# Designing a minibinder for acyl-CoA-binding protein

The target is a bacterial acyl-CoA-binding protein.

Target sequence: MELSEQFNAASERVNHLPSRPSNDDLLALYGLYKQATEGDVTGERPGGFDFKAIAKYDAWKEVQGLSSEEAMQRYIALVDRLEQEA

Starting binder: SKEELEKELEENLKKLSPKARKAAEEYLEEAKKNGKASSMIELIDDYLGEFESDEDAEILWRAMRLVYLIYNN

This is the structural model for those sequences.
Amino acid sequence: MELSEQFNAASERVNHLPSRPSNDDLLALYGLYKQATEGDVTGERPGGFDFKAIAKYDAWKEVQGLSSEEAMQRYIALVDRLEQEA
Amino acid sequence: SKEELEKELEENLKKLSPKARKAAEEYLEEAKKNGKASSMIELIDDYLGEFESDEDAEILWRAMRLVYLIYNN
């Protein structure tokens, strides 16, 4: 199975997790997904008190520089771990 | 079955705080309108919010997952 197919399958598996991931794990999933599909973070870091937008931007920035393939591999590994912990 | 999932969804909605229930009900209404529920990770803003308790956060996840299952199976 190609990596992109494994990544798409892992993305679907998130929707079947019986237990809520931690906020850190939710943000990690978000950042890795954005890196895998869109590449490095773009735009300015949100200002003001938009703490959710800041957290999302920071999670994506944390993984900038990873190739799409590296981001997919880390995403799949994270989903695997979340399923084991569920 | 779909009927069992819908019953379970109603039970979970009743347990949620007003803010969390509103979020789940909005997701449900969009799923009804579109005939399909979007991926749960697209709701990250709702999960990152402040909850009245850890239990409220867990029940919200379960409710959102039930909506997903009902409208994508």

Every structure here is computed rather than measured, and each verdict on binding is a prediction drawn from the modelled interface.

## Round 1

The starting binder is the first incumbent, or best design so far. In its helix 3, I44 rests against target L26, L27, Y30 and K56, while Y47 touches target L26 and makes a backbone hydrogen bond to target R20. What verdict would you give I to L at position 44 with Y to L at position 47?

Result: Favourable; predicted binding goes up, and this becomes the incumbent. Position 44 gives up target L27, and position 47 leaves target L26 but keeps its backbone bond. These contacts do not explain the gain, and neither swap can be credited alone.

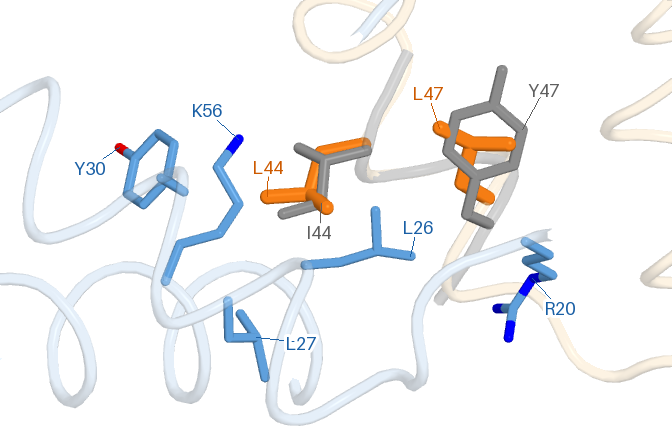
I to L at position 44 and Y to L at position 47 near target R20, L26 and Y30, with old side chains gray, new ones orange and target residues blue. Only one of the repeated predictions is pictured each time, with dashes for its possible hydrogen bonds; the text counts only contacts that most of the models share.

## Round 2

Binder S39 hydrogen-bonds to target N15, D45 to target K52 and E58 to target R20. Binder D45 also forms a salt bridge with target K56, and L69 grazes target H16. Would S to K at position 39, D to H at 45, E to D at 58 and L to V at 69 compromise the hold?

Result: Yes; the predicted hold is far weaker. Binder K39 bonds to target S11 instead, D58 pairs with target R20, and H45 merely leans on target K52. Losing the bridge to target K56 may contribute.

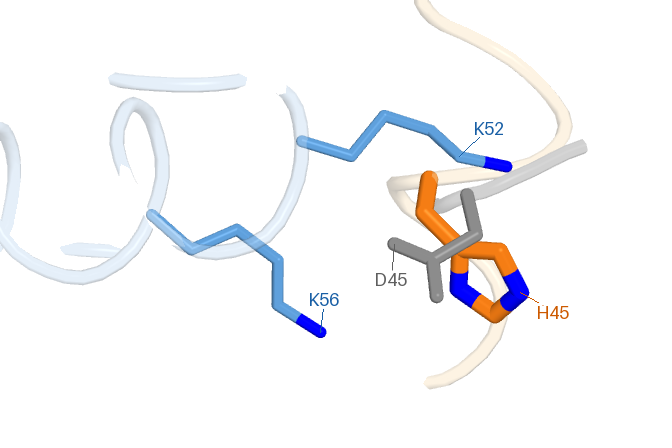
D to H at position 45, beside target K52 and K56.

## Round 3

Binder M40 contacts target N15, L47 and A57 meet target R20, and W61 lies across target L17, S19, R20, P21 and L26. With M to F at position 40, L to Y at 47, A to E at 57 and W to Y at 61, is binding tighter or looser?

Result: Looser, the model predicts. Binder Y61 keeps the target loop but misses target L26, and binder L44 loses its packing. New salt bridges, including binder E57 with target R20, apparently do not compensate.

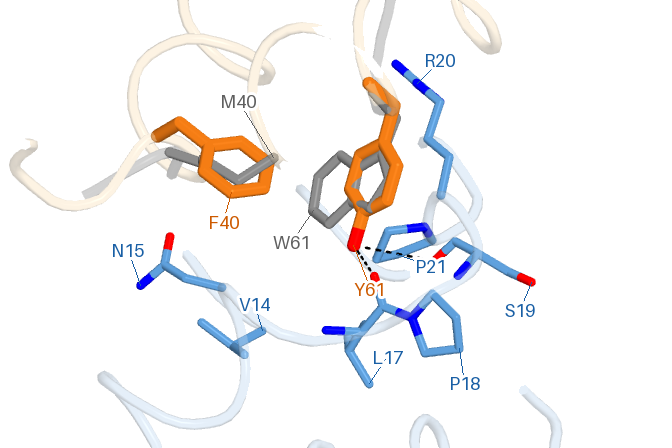
W to Y at position 61 and M to F at position 40, with target N15, L17 and R20.

## Round 4

Binder A57, in helix 4, sits against target R20. What is your call on A to E at position 57 alone: keep, cut or indifferent?

Result: Indifferent; predicted binding is about flat, so the incumbent stays. Binder E57 adds a salt bridge with target R20, while binder Y68 loses its hydrogen bond to target N15. The new charge pair may barely repay the cost of shedding water.

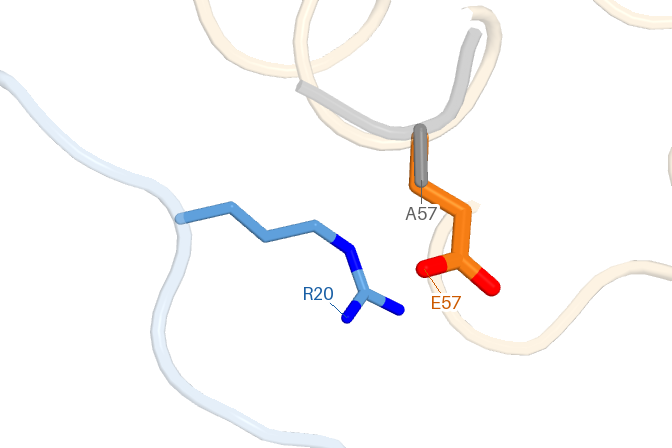
A to E at position 57, next to target R20.

## Round 5

Binder D45, in helix 3, pairs with target K56 and bonds through its backbone to target K52. Does D to Q at position 45 improve affinity?

Result: No, predicted affinity drops sharply. The binder shifts, bringing Q45 against target L26 and Y30 and taking binder L44 off target Y30 and K56. The negative charge probably helps position this helix beside the target's lysines.

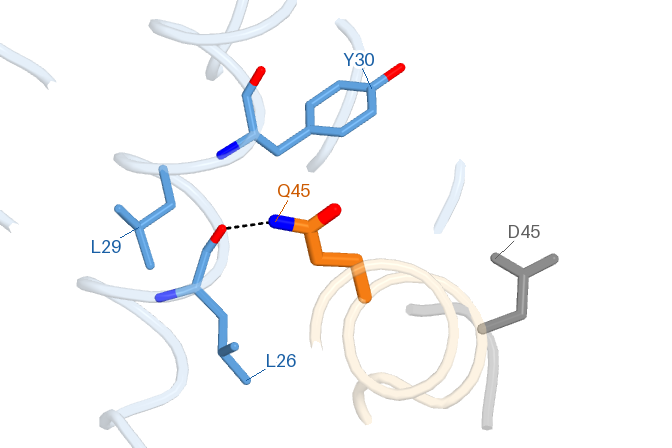
D to Q at position 45 near target L26, L29 and Y30, with the old binder laid onto the new pose.

## Round 6

Binder L47, E58 and W61 all engage the target loop around R20, and binder G49 brushes target K52. Are L to R at position 47, G to W at 49, E to Q at 58 and W to E at 61 expected to increase affinity?

Result: No; a large decrease is expected. The model cannot place the binder reliably, so new contacts are unknown. Removing the tryptophan's broad ring from the target loop is one plausible cause.

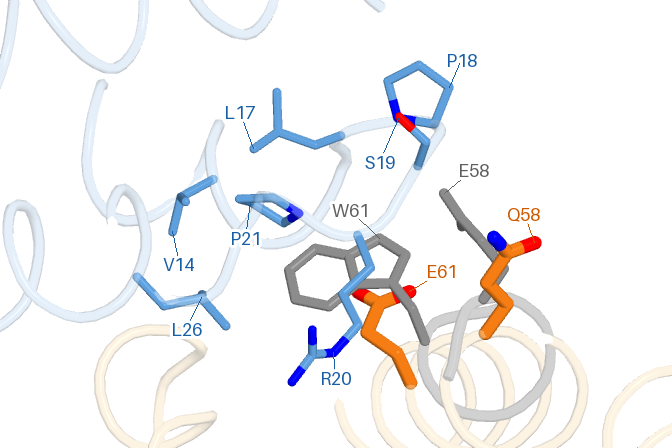
W to E at position 61 and E to Q at position 58, with target L17, R20 and P21.

## Round 7

Binder S39 and M40 bond to target N15, L44 covers target L26, Y30 and K56, and R65 meets target H16 and P18. How would you judge S to M at position 39, M to W at 40, L to M at 44 and R to F at 65?

Result: Very unfavourable; predicted binding falls steeply. Binder W40 reaches further, to target V14, L26, L29 and Y75, but binder positions 39, 58, 65 and 68 lose hydrogen bonds. The added packing seems a poor substitute.

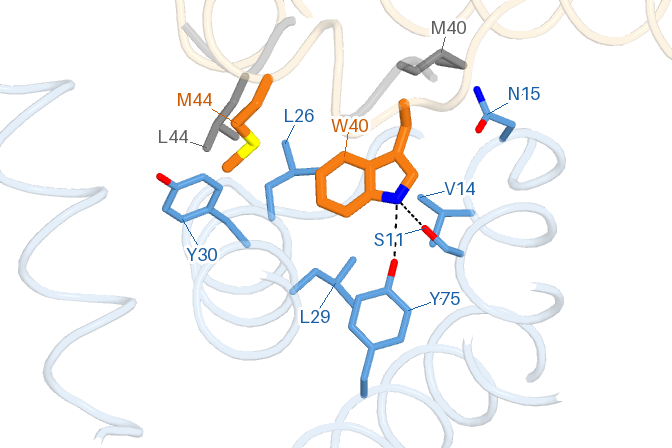
M to W at position 40 and L to M at position 44, among target V14, L26, L29 and Y75.

## Round 8

Binder K32 has no lasting target contact, M40 touches target N15, and E58 and W61 hold the target loop at R20. Would K to E at position 32, M to F at 40, E to R at 58 and W to Y at 61 compromise the hold?

Result: Yes, the modelled hold weakens. Binder F40 keeps the old contacts, Y61 loses target L26, and R58 scarcely reaches target R20. Repulsion between the arginines may play a part.

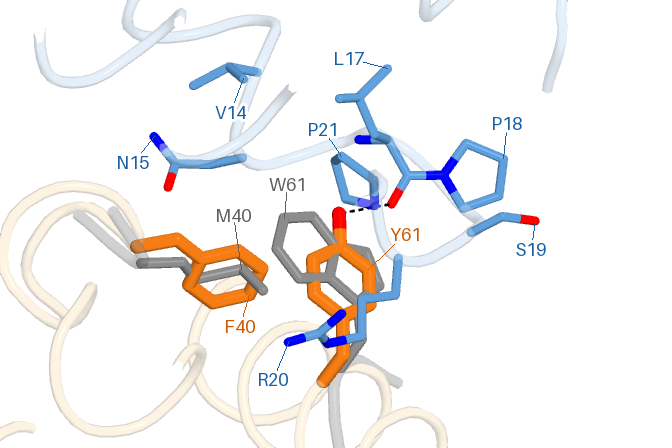
W to Y at position 61 and M to F at position 40, near target N15, R20 and P21.

## Round 9

Binder R65, in helix 4, hydrogen-bonds to the backbone of target H16 and lies against target H16 and P18. Does R to Y at position 65 make binding tighter or looser?

Result: Much looser, by prediction. Binder Y65 touches target N15 and H16 but makes no backbone bond. Arginine's long, flexible chain probably delivers a hydrogen-bond donor to the end of this target helix where a rigid ring cannot.

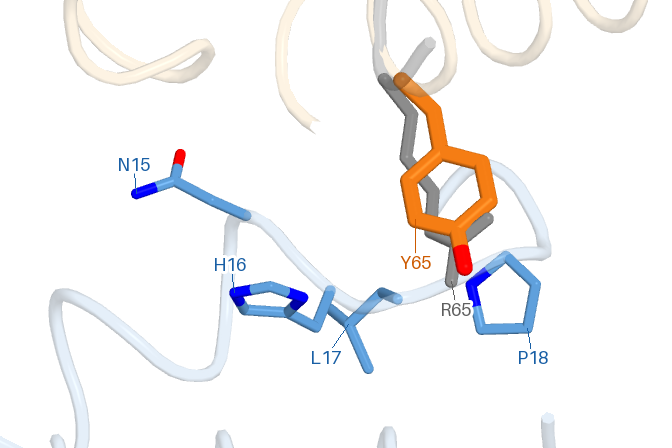
R to Y at position 65, beside target N15, H16 and P18.

## Round 10

Binder L47 bonds through its backbone to target R20, and binder R65 holds target H16 and P18. For L to K at position 47 with R to V at position 65, is it keep, cut or indifferent?

Result: Cut; predicted binding worsens greatly, and no dependable arrangement of the complex emerges. Valine cannot supply arginine's side-chain hydrogen bond, though the added lysine may also matter.

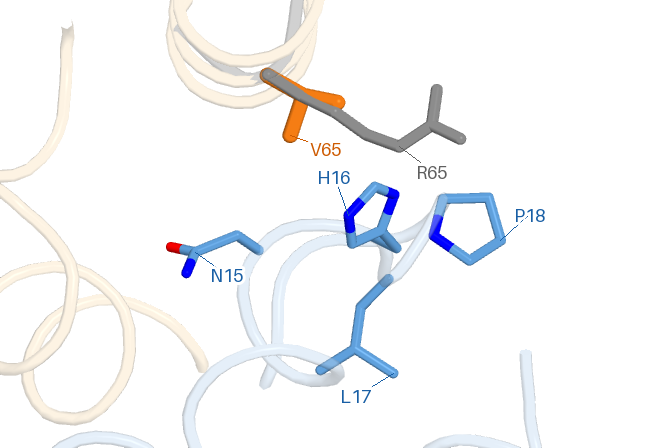
R to V at position 65 near target H16 and P18, with the variant laid onto the earlier design's pose.

## Round 11

Binder M40 meets target N15, L44 the target patch around L26, L47 target R20, and R65 target H16. Do M to N at position 40, L to Y at 44, L to D at 47 and R to Q at 65 improve affinity?

Result: No, computed affinity drops a long way. Binder N40 moves to target Y33, Y44 and D47 only skim target K52, and Q65 bonds to the target backbone at N15 and L17. Helix 3 appears to lose its hydrophobic seat.

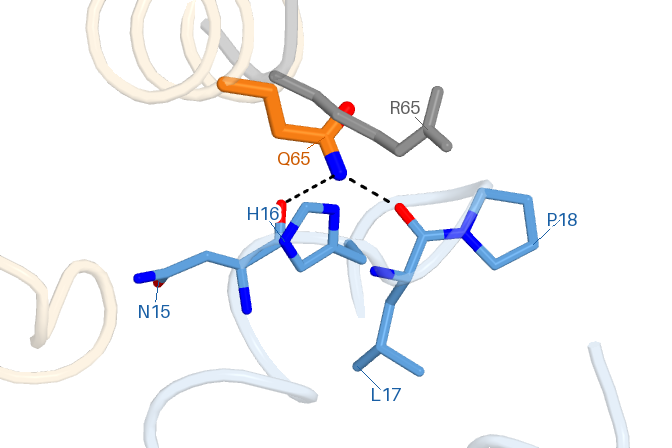
R to Q at position 65, with target N15, H16 and L17.

## Round 12

Binder D45 pairs with target K56 and R65 bonds to target H16, while the binder's loop residues G49 and F51 graze target K52 and R20, respectively. Should we expect higher affinity from D to W at position 45, G to E at 49, F to Q at 51 and R to S at 65?

Result: No; a large decrease is expected. Binder E49 gains a salt bridge with target K52, but W45 loses target K56, S65 hardly reaches the target and Q51 makes no regular contact. The losses at 45 and 65 likely dominate, given rounds 5 and 9.

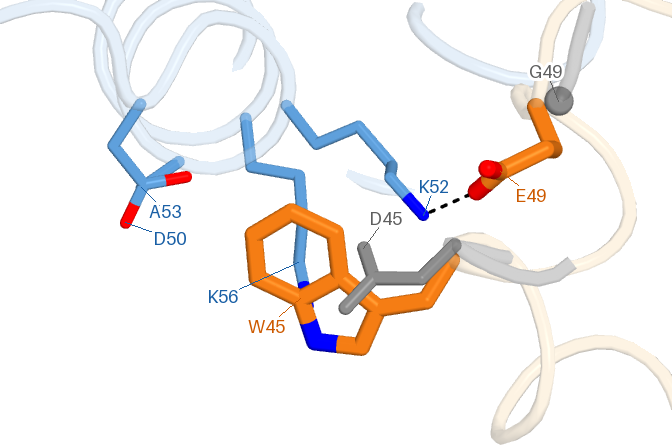
D to W at position 45 and G to E at position 49, facing target K52 and K56.

## Round 13

Binder M40 touches target N15, G49 brushes target K52, R65 bonds to target H16, and Y68 bonds to target E12 and N15. What is your verdict on M to I at position 40, G to E at 49, R to Y at 65 and Y to L at 68?

Result: Strongly unfavourable for predicted binding. Binder I40 keeps target N15 and E49 pairs with target K52, but Y65 and L68 lack the old hydrogen bonds. Round 9 suggests that the swap at 65 could suffice to cause the fall.

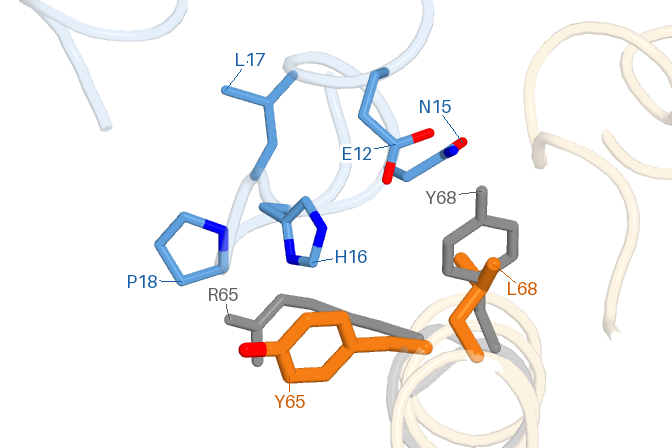
R to Y at position 65 and Y to L at position 68, near target E12, N15 and H16.

## Round 14

Binder I41, in helix 3, makes only glancing contact with target N15 and L26. Would I to L at position 41 compromise the hold?

Result: Unlikely; the hold is predicted to tighten, and this becomes the incumbent. Binder L41 settles against target V14 and L29, although binder Y68 loses its bond to target N15. Leucine branches further from the backbone than isoleucine, which may fit these hydrophobic residues better.

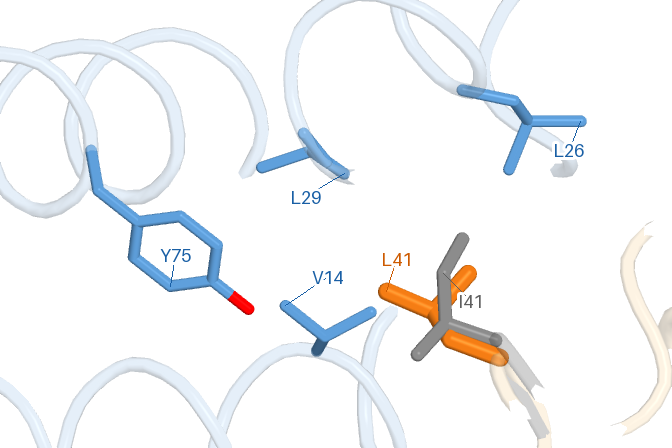
I to L at position 41, among target V14, L26, L29 and Y75.

## Round 15

Binder L47 bonds to target R20, L48 rests on target N23, L26 and L27, W61 covers the target loop, and L69 grazes target H16. Do L to F at positions 47, 48 and 69 and W to S at position 61 tighten or loosen binding?

Result: They loosen predicted binding greatly, leaving the binder's placement uncertain. Serine's small size at 61 or crowding by the new rings could be responsible.

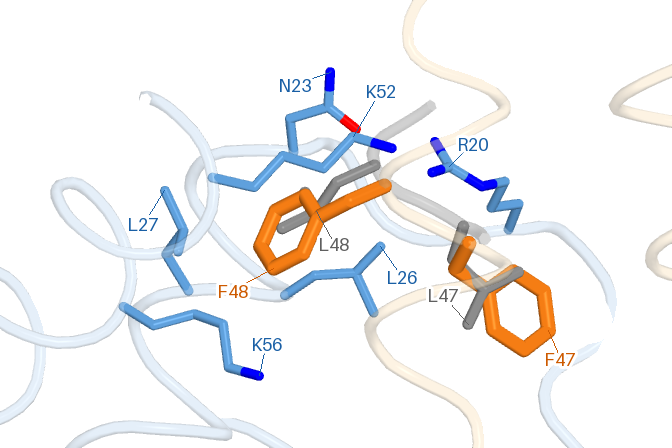
L to F at positions 47 and 48, near target R20, N23, L26 and L27.

## Round 16

Binder D45 engages target K52 and K56, while binder L48, W61 and L69 have the contacts just described. Would you keep or cut D to W at position 45, L to N at 48, W to T at 61 and L to H at 69?

Result: Cut; predicted binding is far worse, with no trustworthy pose. Removing a charge pair and large nonpolar surfaces together probably leaves too little to anchor the binder.

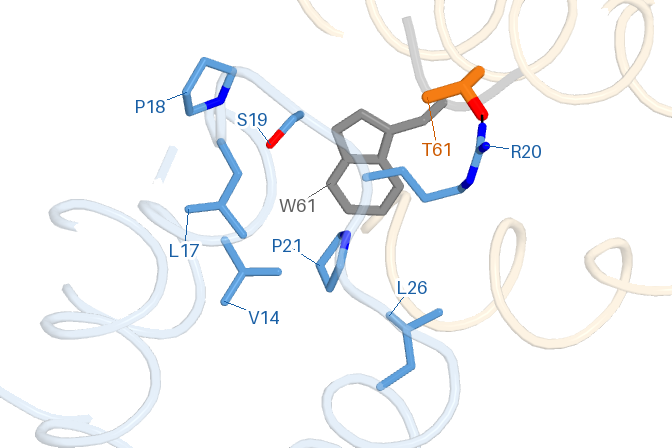
W to T at position 61, with target L17, S19, R20 and P21.

## Round 17

Binder M40 touches target N15 and bonds to it through the backbone. Binder D56 and L66 have no consistent target contact, and L69 skims target H16. Do M to L at position 40, D to E at 56, L to I at 66 and L to M at 69 improve affinity?

Result: Yes, predicted affinity improves, and all four swaps enter the incumbent. Their own contacts are unchanged. Binder R65 moves its bond from the backbone of target H16 to that of L17, trading target P18 for N15, and binder Y68 regains its bond to target N15. Subtle repositioning may explain the gain, but no swap is isolated.

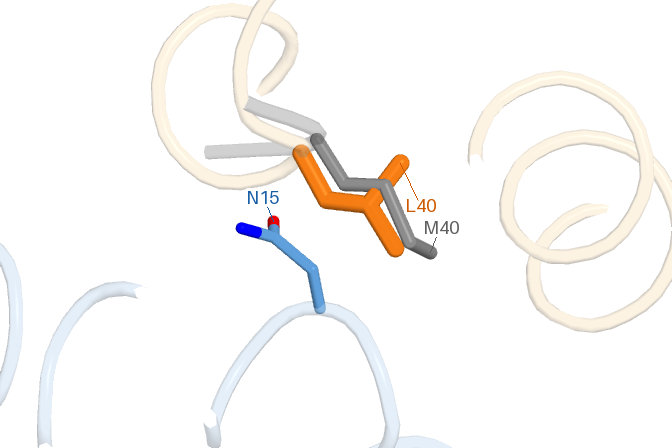
M to L at position 40, beside target N15.

## Round 18

Binder W61, in helix 4, bonds to the backbone of target L17 and lies over target S19, R20 and P21. Is W to Y at position 61 alone expected to increase affinity?

Result: No; a decrease is expected, so the incumbent stays. Binder Y61 keeps those contacts and also leans on target L17, while binder R65 slips off target N15. The contacts explain little, though tryptophan's larger ring may cover the loop more fully.

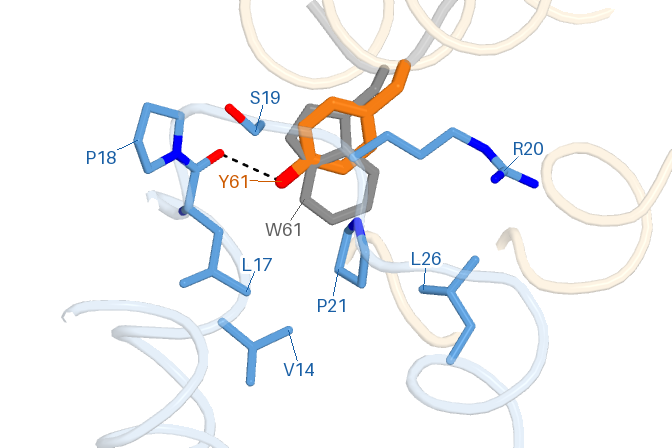
W to Y at position 61, against target L17, S19, R20 and P21.

## The best design

The final incumbent carries the swaps from rounds 1, 14 and 17. It is predicted to bind far better than the start, with a confidently modelled interface.

Final binder: SKEELEKELEENLKKLSPKARKAAEEYLEEAKKNGKASSLLELLDDLLGEFESDEEAEILWRAMRIVYMIYNN

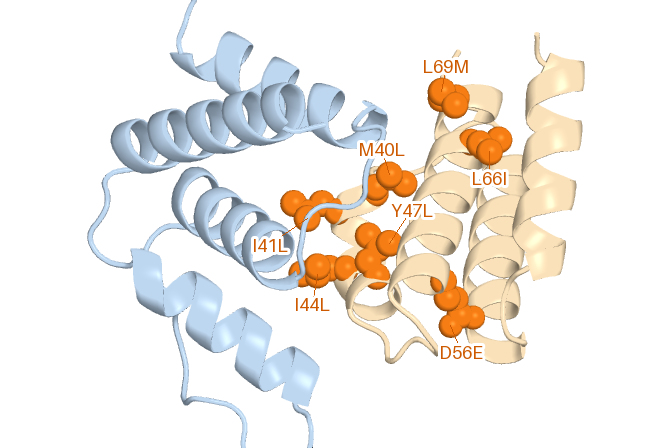
The whole final complex, with the target pale blue, the binder pale orange and side chains that differ from the start as orange spheres.

## What this target wants

Along binder helix 3, the predictions favor leucines: L41 against target L29, L44 against target L26 and Y30, and L48 against target N23 and L27. Only the benefit of L41 is shown in isolation. Binder L40 and L47 supply backbone bonds to target N15 and R20, and position 45 favors a negatively charged aspartate facing target K56.

Along binder helix 4, they favor a broad tryptophan at 61 over the target loop and an arginine at 65 reaching the target backbone. Binder E58 adds a hydrogen bond to target R20, and Y68 bonds to target E12 and N15, though the N15 bond appears dispensable.

The predictions argue against neutralizing binder D45, shrinking W61 or replacing R65, even when other swaps bring extra packing or a new salt bridge.